A histidine at the end of a short, alanine-rich helix is the landmark of this site on the target, a KTSC domain-containing protein from Sphingomonadales. The binder is a 93-residue helical miniprotein. All structures and outcomes here are computer predictions, and none has been measured.

Target sequence: MRAQRFPQSSMIDRIGYDDAAGTLSISFRDTGKYFYHGVPAALFDAFCHAASAGTFFNEHIKDRFRCVRDPERRRFGPNA

Starting binder: QPSKYSSDIPMLIITIKIIYRILRRAGAKKLSKKEWRQIRRMMKRTNKIEQQLLRQGRGAKKKAKQRQQQKQQLERMLEYLLAKLRRVSAPSQ

In silico complex, binder last:
């Protein structure tokens, strides 16, 4: 599973990708974690290089792929 | 043989179009005229493949070989576009 943090983004904390399942995960800073299904690996790679993670999500991911909310909603913090 | 970016043809086309849009916004000054000419040529080919898919398939056996060749072309174009995106997104040297 691959991951990328966005410390400069006010909307998105982290994205992750499961190559075997084709599943993108997005950890939003204010609303929790969501899984997006059927996402091509190349689109995840493009996401990792986005100048604005929030803009990328809104234009290319939102409403384009089936999504479910992670029932274990956790915000990442310095407690690890 | 198989590419790590392997997807079905419709999804490859969608992904190529998205990356092209990102490059247009982020890379206009960072890619050469020759690179942009190549990218536009790739987009024309991508659109042609899309139109061929929309027309309908006939003879499944003959079309399967054509689809395999088209898929390989799209995968190579996708790899090219991703390499350009990585270069445009990298910190200046």
């Amino acid at each position: 599973m691959r991951a990328q943090r966005f410390p400069q983004s006010s909307m998105i904390d982290r994205i992750g990708y499961d190559d075997a399942a084709g599943t993108l995960s997005i950890s939003f800073r204010d609303t929790g974690k969501y899984f997006y299904h059927g996402v091509p690996a190349a689109l995840f790679d493009a996401f990792c290089h986005a100048a604005s993670a929030g803009t990328f999500f809104n234009e290319h991911i939102k409403d384009r792929f089936r999504c479910v909310r992670d029932p274990e909603r956790r915000r990442f913090g310095p407690n690890a | 043989q198989p590419s790590k970016y392997s997807s079905d043809i419709p999804m490859l086309i969608i992904t190529i179009k998205i990356i092209y849009r990102i490059l247009r916004r982020a890379g206009a000054k960072k890619l050469s005229k020759k690179e942009w000419r190549q990218i536009r040529r790739m987009m024309k080919r991508t659109n042609k493949i899309e139109q061929q898919l929309l027309r309908q398939g006939r003879g499944a056996k003959k079309k399967a070989k054509q689809r395999q060749q088209q898929k390989q072309q799209l995968e190579r174009m996708l790899e090219y576009l991703l390499a350009k995106l990585r270069r445009v997104s990298a910190p200046s040297q």

That histidine is H49. The binder's first helix runs across the target's P40, A42, L43, A46, F56 and H60, while its third follows A42, D45, A46 and H49. Each round mutates the baseline, the best design so far.

## Round 1: S7Y and I22Y

With S7Y and I22Y, the design ranks worse. The binder's S7, in the opening loop, only grazes the target's P40, while I22 in helix 1 rests on F56. The variant cannot be placed reliably, so which tyrosine does the harm is unclear.

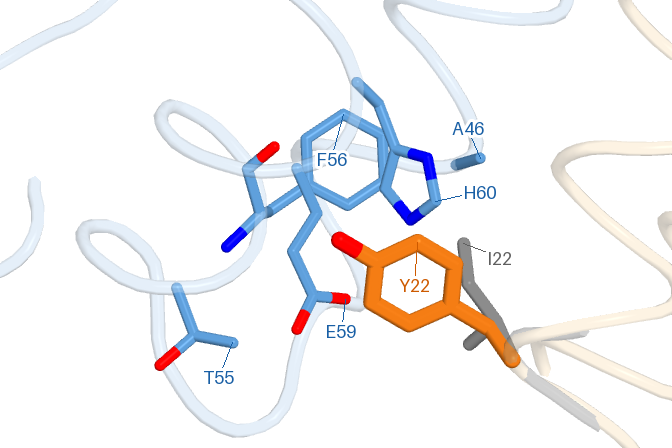
I22Y overlaid on the earlier pose near target A46, F56 and H60, with the old side chain gray, the new one orange and target residues blue. Only one of the repeated predictions is pictured each time, with dashes for its possible hydrogen bonds; the text goes by what most predictions agree on, which may be fewer bonds.

## Round 2: R25Y and L85K

R25Y with L85K ranks worse than the baseline. R25 in helix 1 is at the fringe of the target's E59, and L85 in helix 3 lies against A46 and H49. No dependable pose emerges. A charge in that leucine's nonpolar seat is a plausible cause, though R25Y may contribute.

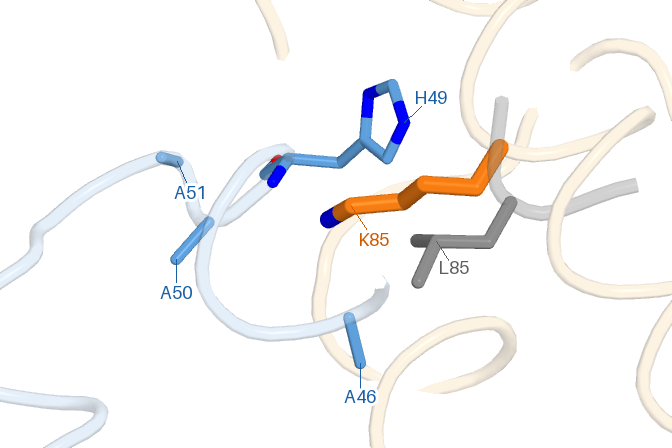
L85K superposed on the earlier pose, beside target A46 and H49.

## Round 3: R21H

R21H leaves the ranking about the same. This helix 1 arginine only brushes the target's H60, and the shorter histidine makes no lasting contact, so there seems little to lose.

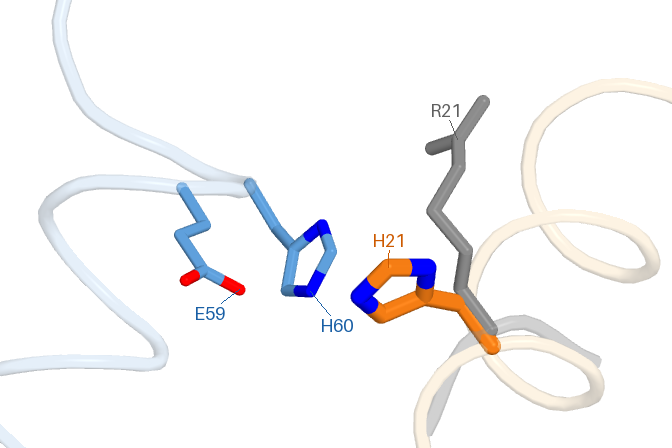
R21H with target E59 and H60.

## Round 4: M11Q and I22M

The design carrying M11Q and I22M, both in helix 1, ranks far better and becomes the baseline. Q11 keeps the methionine's contact with the target's P40 but gives up F65. Position 22 moves from F56 to A46, H49 and A50, perhaps because an unbranched, flexible side chain can settle over the shallow alanine surface. Elsewhere, the binder's L82 picks up the target's D45, while Y5 loses its hydrogen bond to that residue. The credit cannot be divided between the mutations.

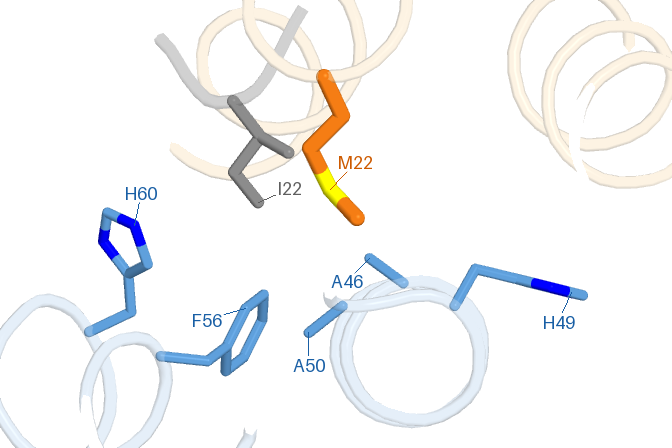
I22M among target A46, H49, A50 and F56.

## Round 5: L85Q

L85Q ranks far worse. The leucine covers the target's A46 and H49, and with glutamine the model finds no convincing arrangement. Since the side chains are similar in size, this patch probably needs a nonpolar partner.

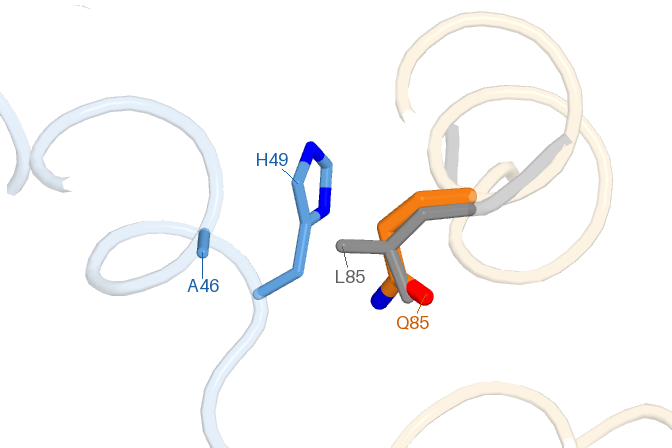
L85Q modelled onto the earlier pose at target A46 and H49.

## Round 6: I18F

The ranking is far worse with I18F. In this baseline, I18 of helix 1 fits against the target's F56 and H60; with phenylalanine, the pose becomes uncertain. The position stays hydrophobic, so the likely trouble is the ring's size and shape.

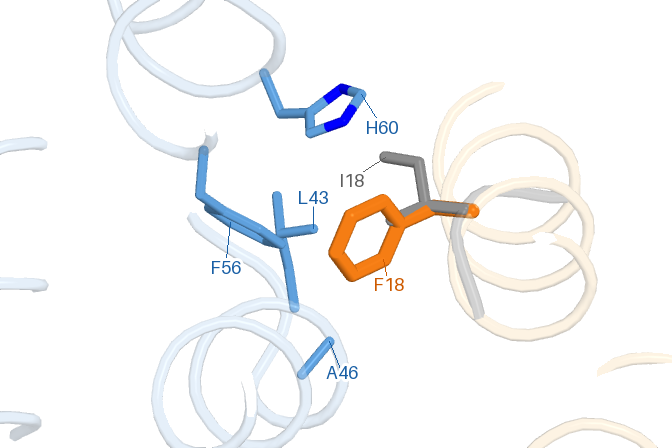
I18F overlaid on the earlier pose, near target L43, F56 and H60.

## Round 7: P2K and I18M

Combining P2K with I18M ranks far worse. P2, in the binder's opening loop, has no regular partner on the target, which throws suspicion on position 18. Methionine may be too long for the space beside F56 and H60, but the pose is too uncertain to tell.

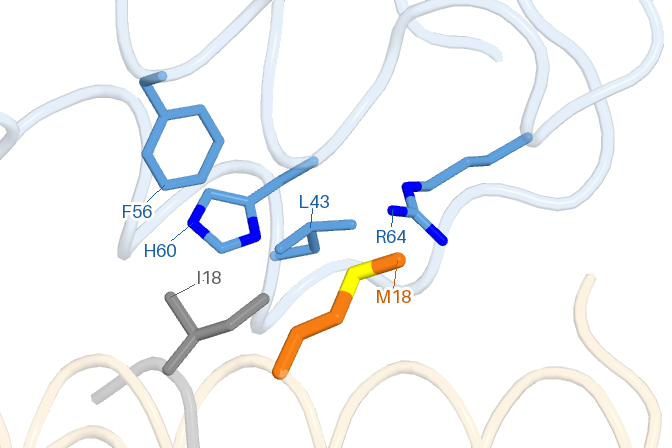
I18M with target L43, F56 and H60.

## Round 8: I18V and R21Y

I18V and R21Y together rank far worse. V18 keeps the target's F56 and H60 and adds L43. R21, which in this baseline forms a salt bridge with the target's E59, becomes a tyrosine that hardly reaches it. Losing that charge pair is the more visible cost, although the valine cannot be excluded.

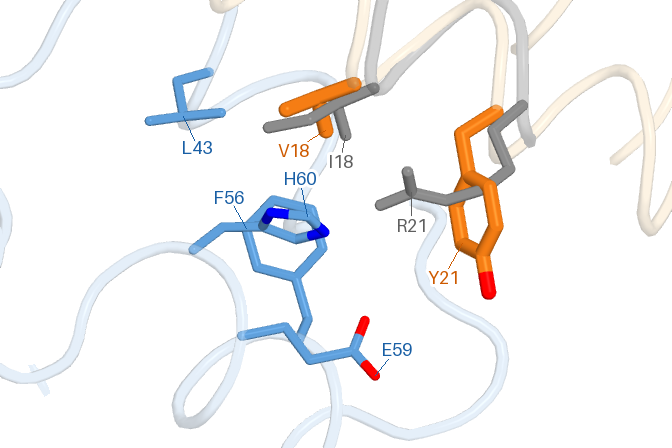
I18V and R21Y facing target L43, F56, E59 and H60.

## Round 9: I19T and L82A

The variant with I19T and L82A ranks far worse and has no trustworthy pose. I19 in helix 1 sits on the target's A46, and L82 in helix 3 on A42 and D45. Both mutations remove nonpolar bulk, which the target's small alanines are presumably unable to make up.

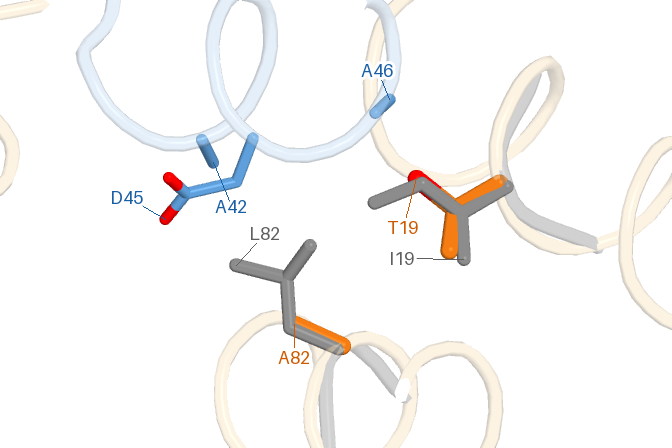
L82A and I19T superposed on the earlier pose, over target A42, D45 and A46.

## Round 10: T15I

T15I ranks better and is carried forward. The helix 1 threonine touches the target's A42 and L43, whereas isoleucine meets P40 and A42. It keeps the branched shape while replacing a hydroxyl with hydrocarbon, which likely suits this nonpolar corner.

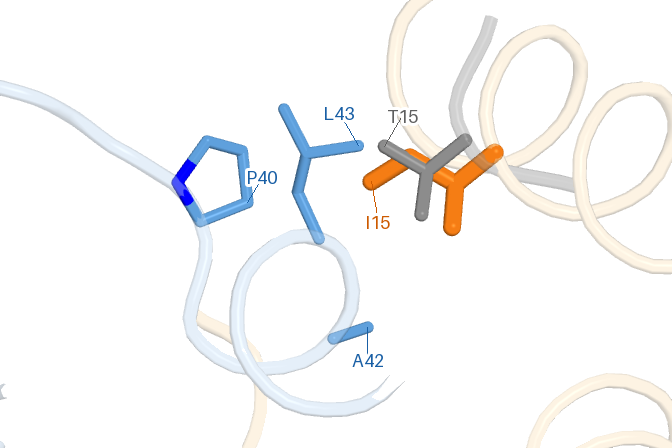
T15I beside target P40, A42 and L43.

## Round 11: I18V

I18V alone ranks about level with the baseline, which keeps its isoleucine. I18 now touches just the target's H60, while valine meets F56 as well. A smaller branched residue is thus tolerated. That points toward R21Y as the problem in round 8, though the baseline has since changed.

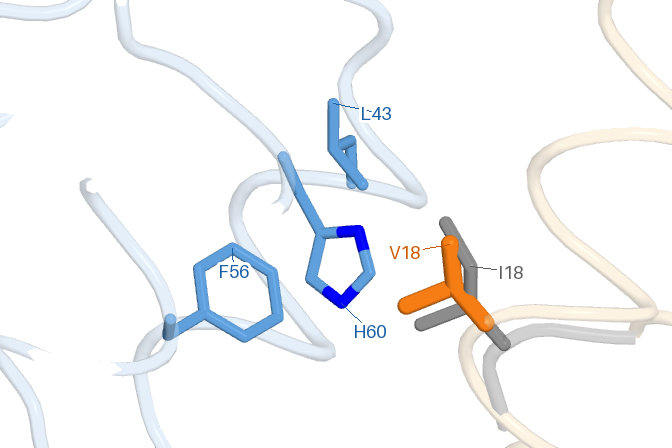
I18V with target L43, F56 and H60.

## Round 12: Y5H and L85F

Y5H paired with L85F ranks far worse. The binder's loop residue Y5 leans on the target's A42, and L85 on A46 and H49; the variant has no reliable placement. Phenylalanine may be too bulky for the leucine's seat, but shrinking the ring at position 5 could also matter.

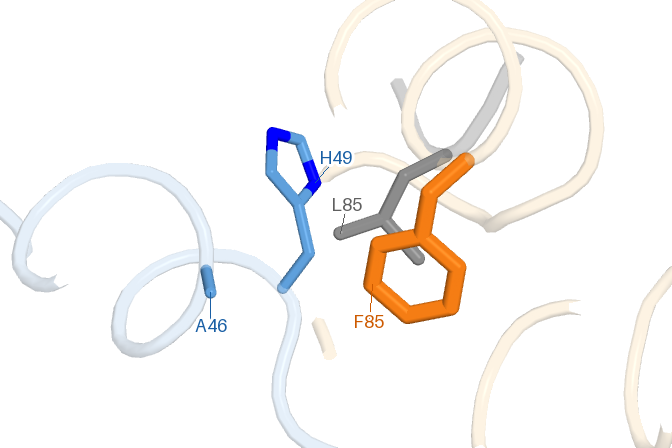
L85F next to target A46 and H49.

## Round 13: I15V and L54R

I15V with L54R makes little difference to the ranking, and neither is kept. V15 retains the target's P40 and A42 and also reaches L43. Position 54, in the binder's helix 2, stays clear of the target either way. Valine's apparent adequacy supports the idea that threonine's drawback is its polarity.

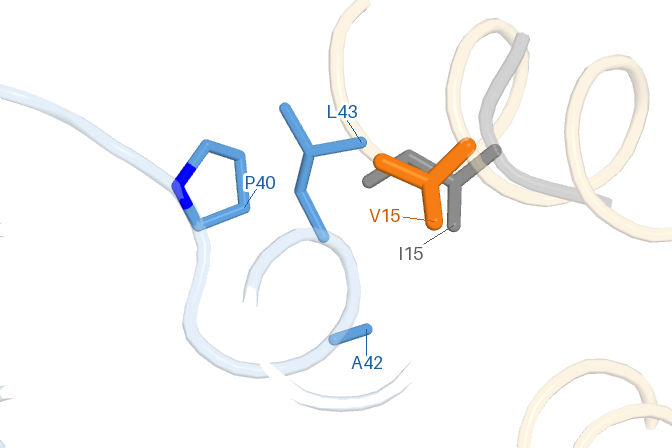
I15V against target P40, A42 and L43.

## Round 14: K4L and L85F

With K4L and L85F, the design ranks far worse, and its pose is unresolved. The binder's loop residue K4 only skims the target's A41, whereas L85 is seated on A46 and H49. L85F has now fared badly with different partners, making it the likely cause, though it is never tested alone.

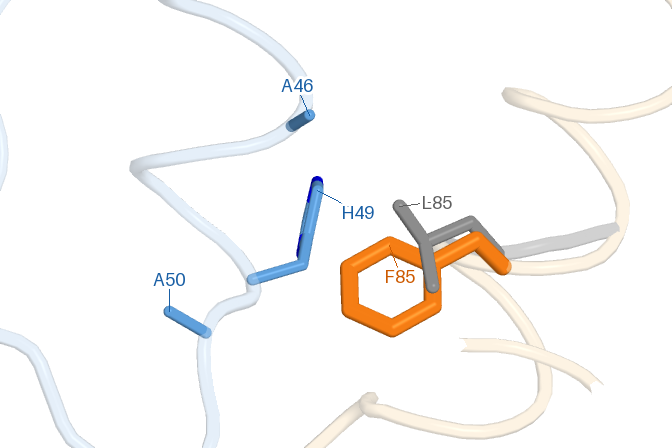
L85F overlaid on the earlier pose, by target A46, H49 and A50.

## Round 15: A26Q and M43L

A26Q together with M43L ranks better, and both enter the baseline. A26 in helix 1 makes no steady contact, but glutamine reaches the target's A50 and A51 and hydrogen-bonds to the backbone of H49 and A51. The binder's S89 also gains a hydrogen bond to the H49 backbone. Helix ends often leave backbone groups free for such partners. The binder's position 43, in helix 2, is off the interface before and after, so Q26 is the likelier contributor, though an indirect effect of M43L remains possible.

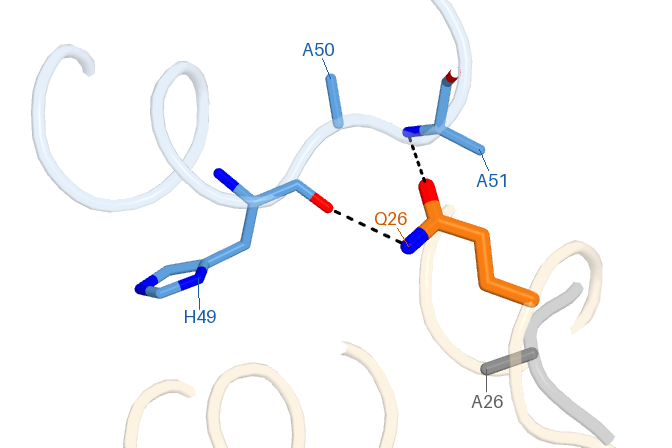
A26Q with target H49, A50 and A51.

## Round 16: M22R and L82Y

M22R plus L82Y ranks far worse. In this baseline, M22 spans the target's A46, A50 and F56, and L82 lies against D45. Arginine would bring charge to a nonpolar patch and tyrosine might crowd helix 3, but without a credible pose these remain guesses.

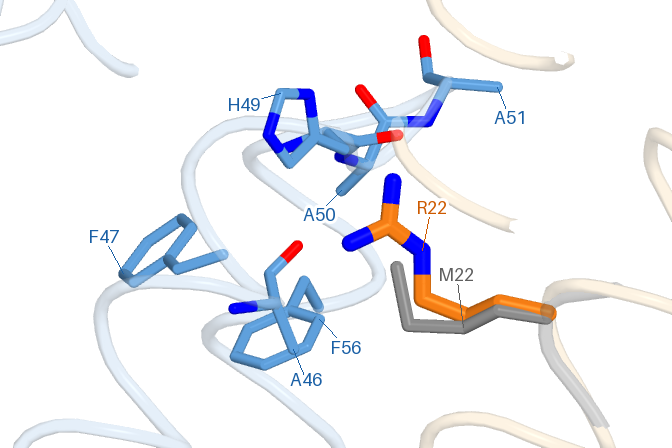
M22R superposed on the earlier pose, among target A46, A50 and F56.

## The final design

The best design comes from round 15 and carries M11Q, T15I, I22M, A26Q and M43L. It ranks far better than the start, and its interface is predicted with confidence.

Final binder: QPSKYSSDIPQLIIIIKIIYRMLRRQGAKKLSKKEWRQIRRMLKRTNKIEQQLLRQGRGAKKKAKQRQQQKQQLERMLEYLLAKLRRVSAPSQ

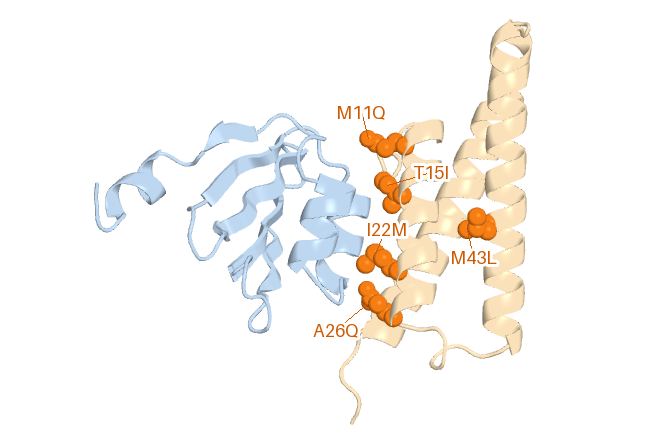
The final complex, with the target pale blue, the binder pale orange and side chains that differ from the start as orange spheres.

## What this target wants

The predictions favor medium-sized aliphatic side chains over the target's shallow nonpolar face. On the binder's helix 1, that means isoleucine or valine at 15 for P40 and A42, and at 18 for H60, with I19 on A46 and M22 across A46, A50 and F56. On helix 3, L78 covers A42, L82 meets D45, and L85 lies on A46 and H49. The loop residue Y5 adds cover at A42.

Polar side chains are favored at the rim. The binder's Q26 and S89 hydrogen-bond to the target's backbone around H49, R86 rests against that histidine, and R25 supplies the final design's salt bridge to E59.

The clearest things to avoid are phenylalanine at binder position 18 and glutamine at 85, each of which sharply weakens predicted binding on its own. Paired mutations also argue, less firmly, against lysine or phenylalanine at 85, tyrosine or arginine at 22, tyrosine at 21, and trimming I19 and L82 together.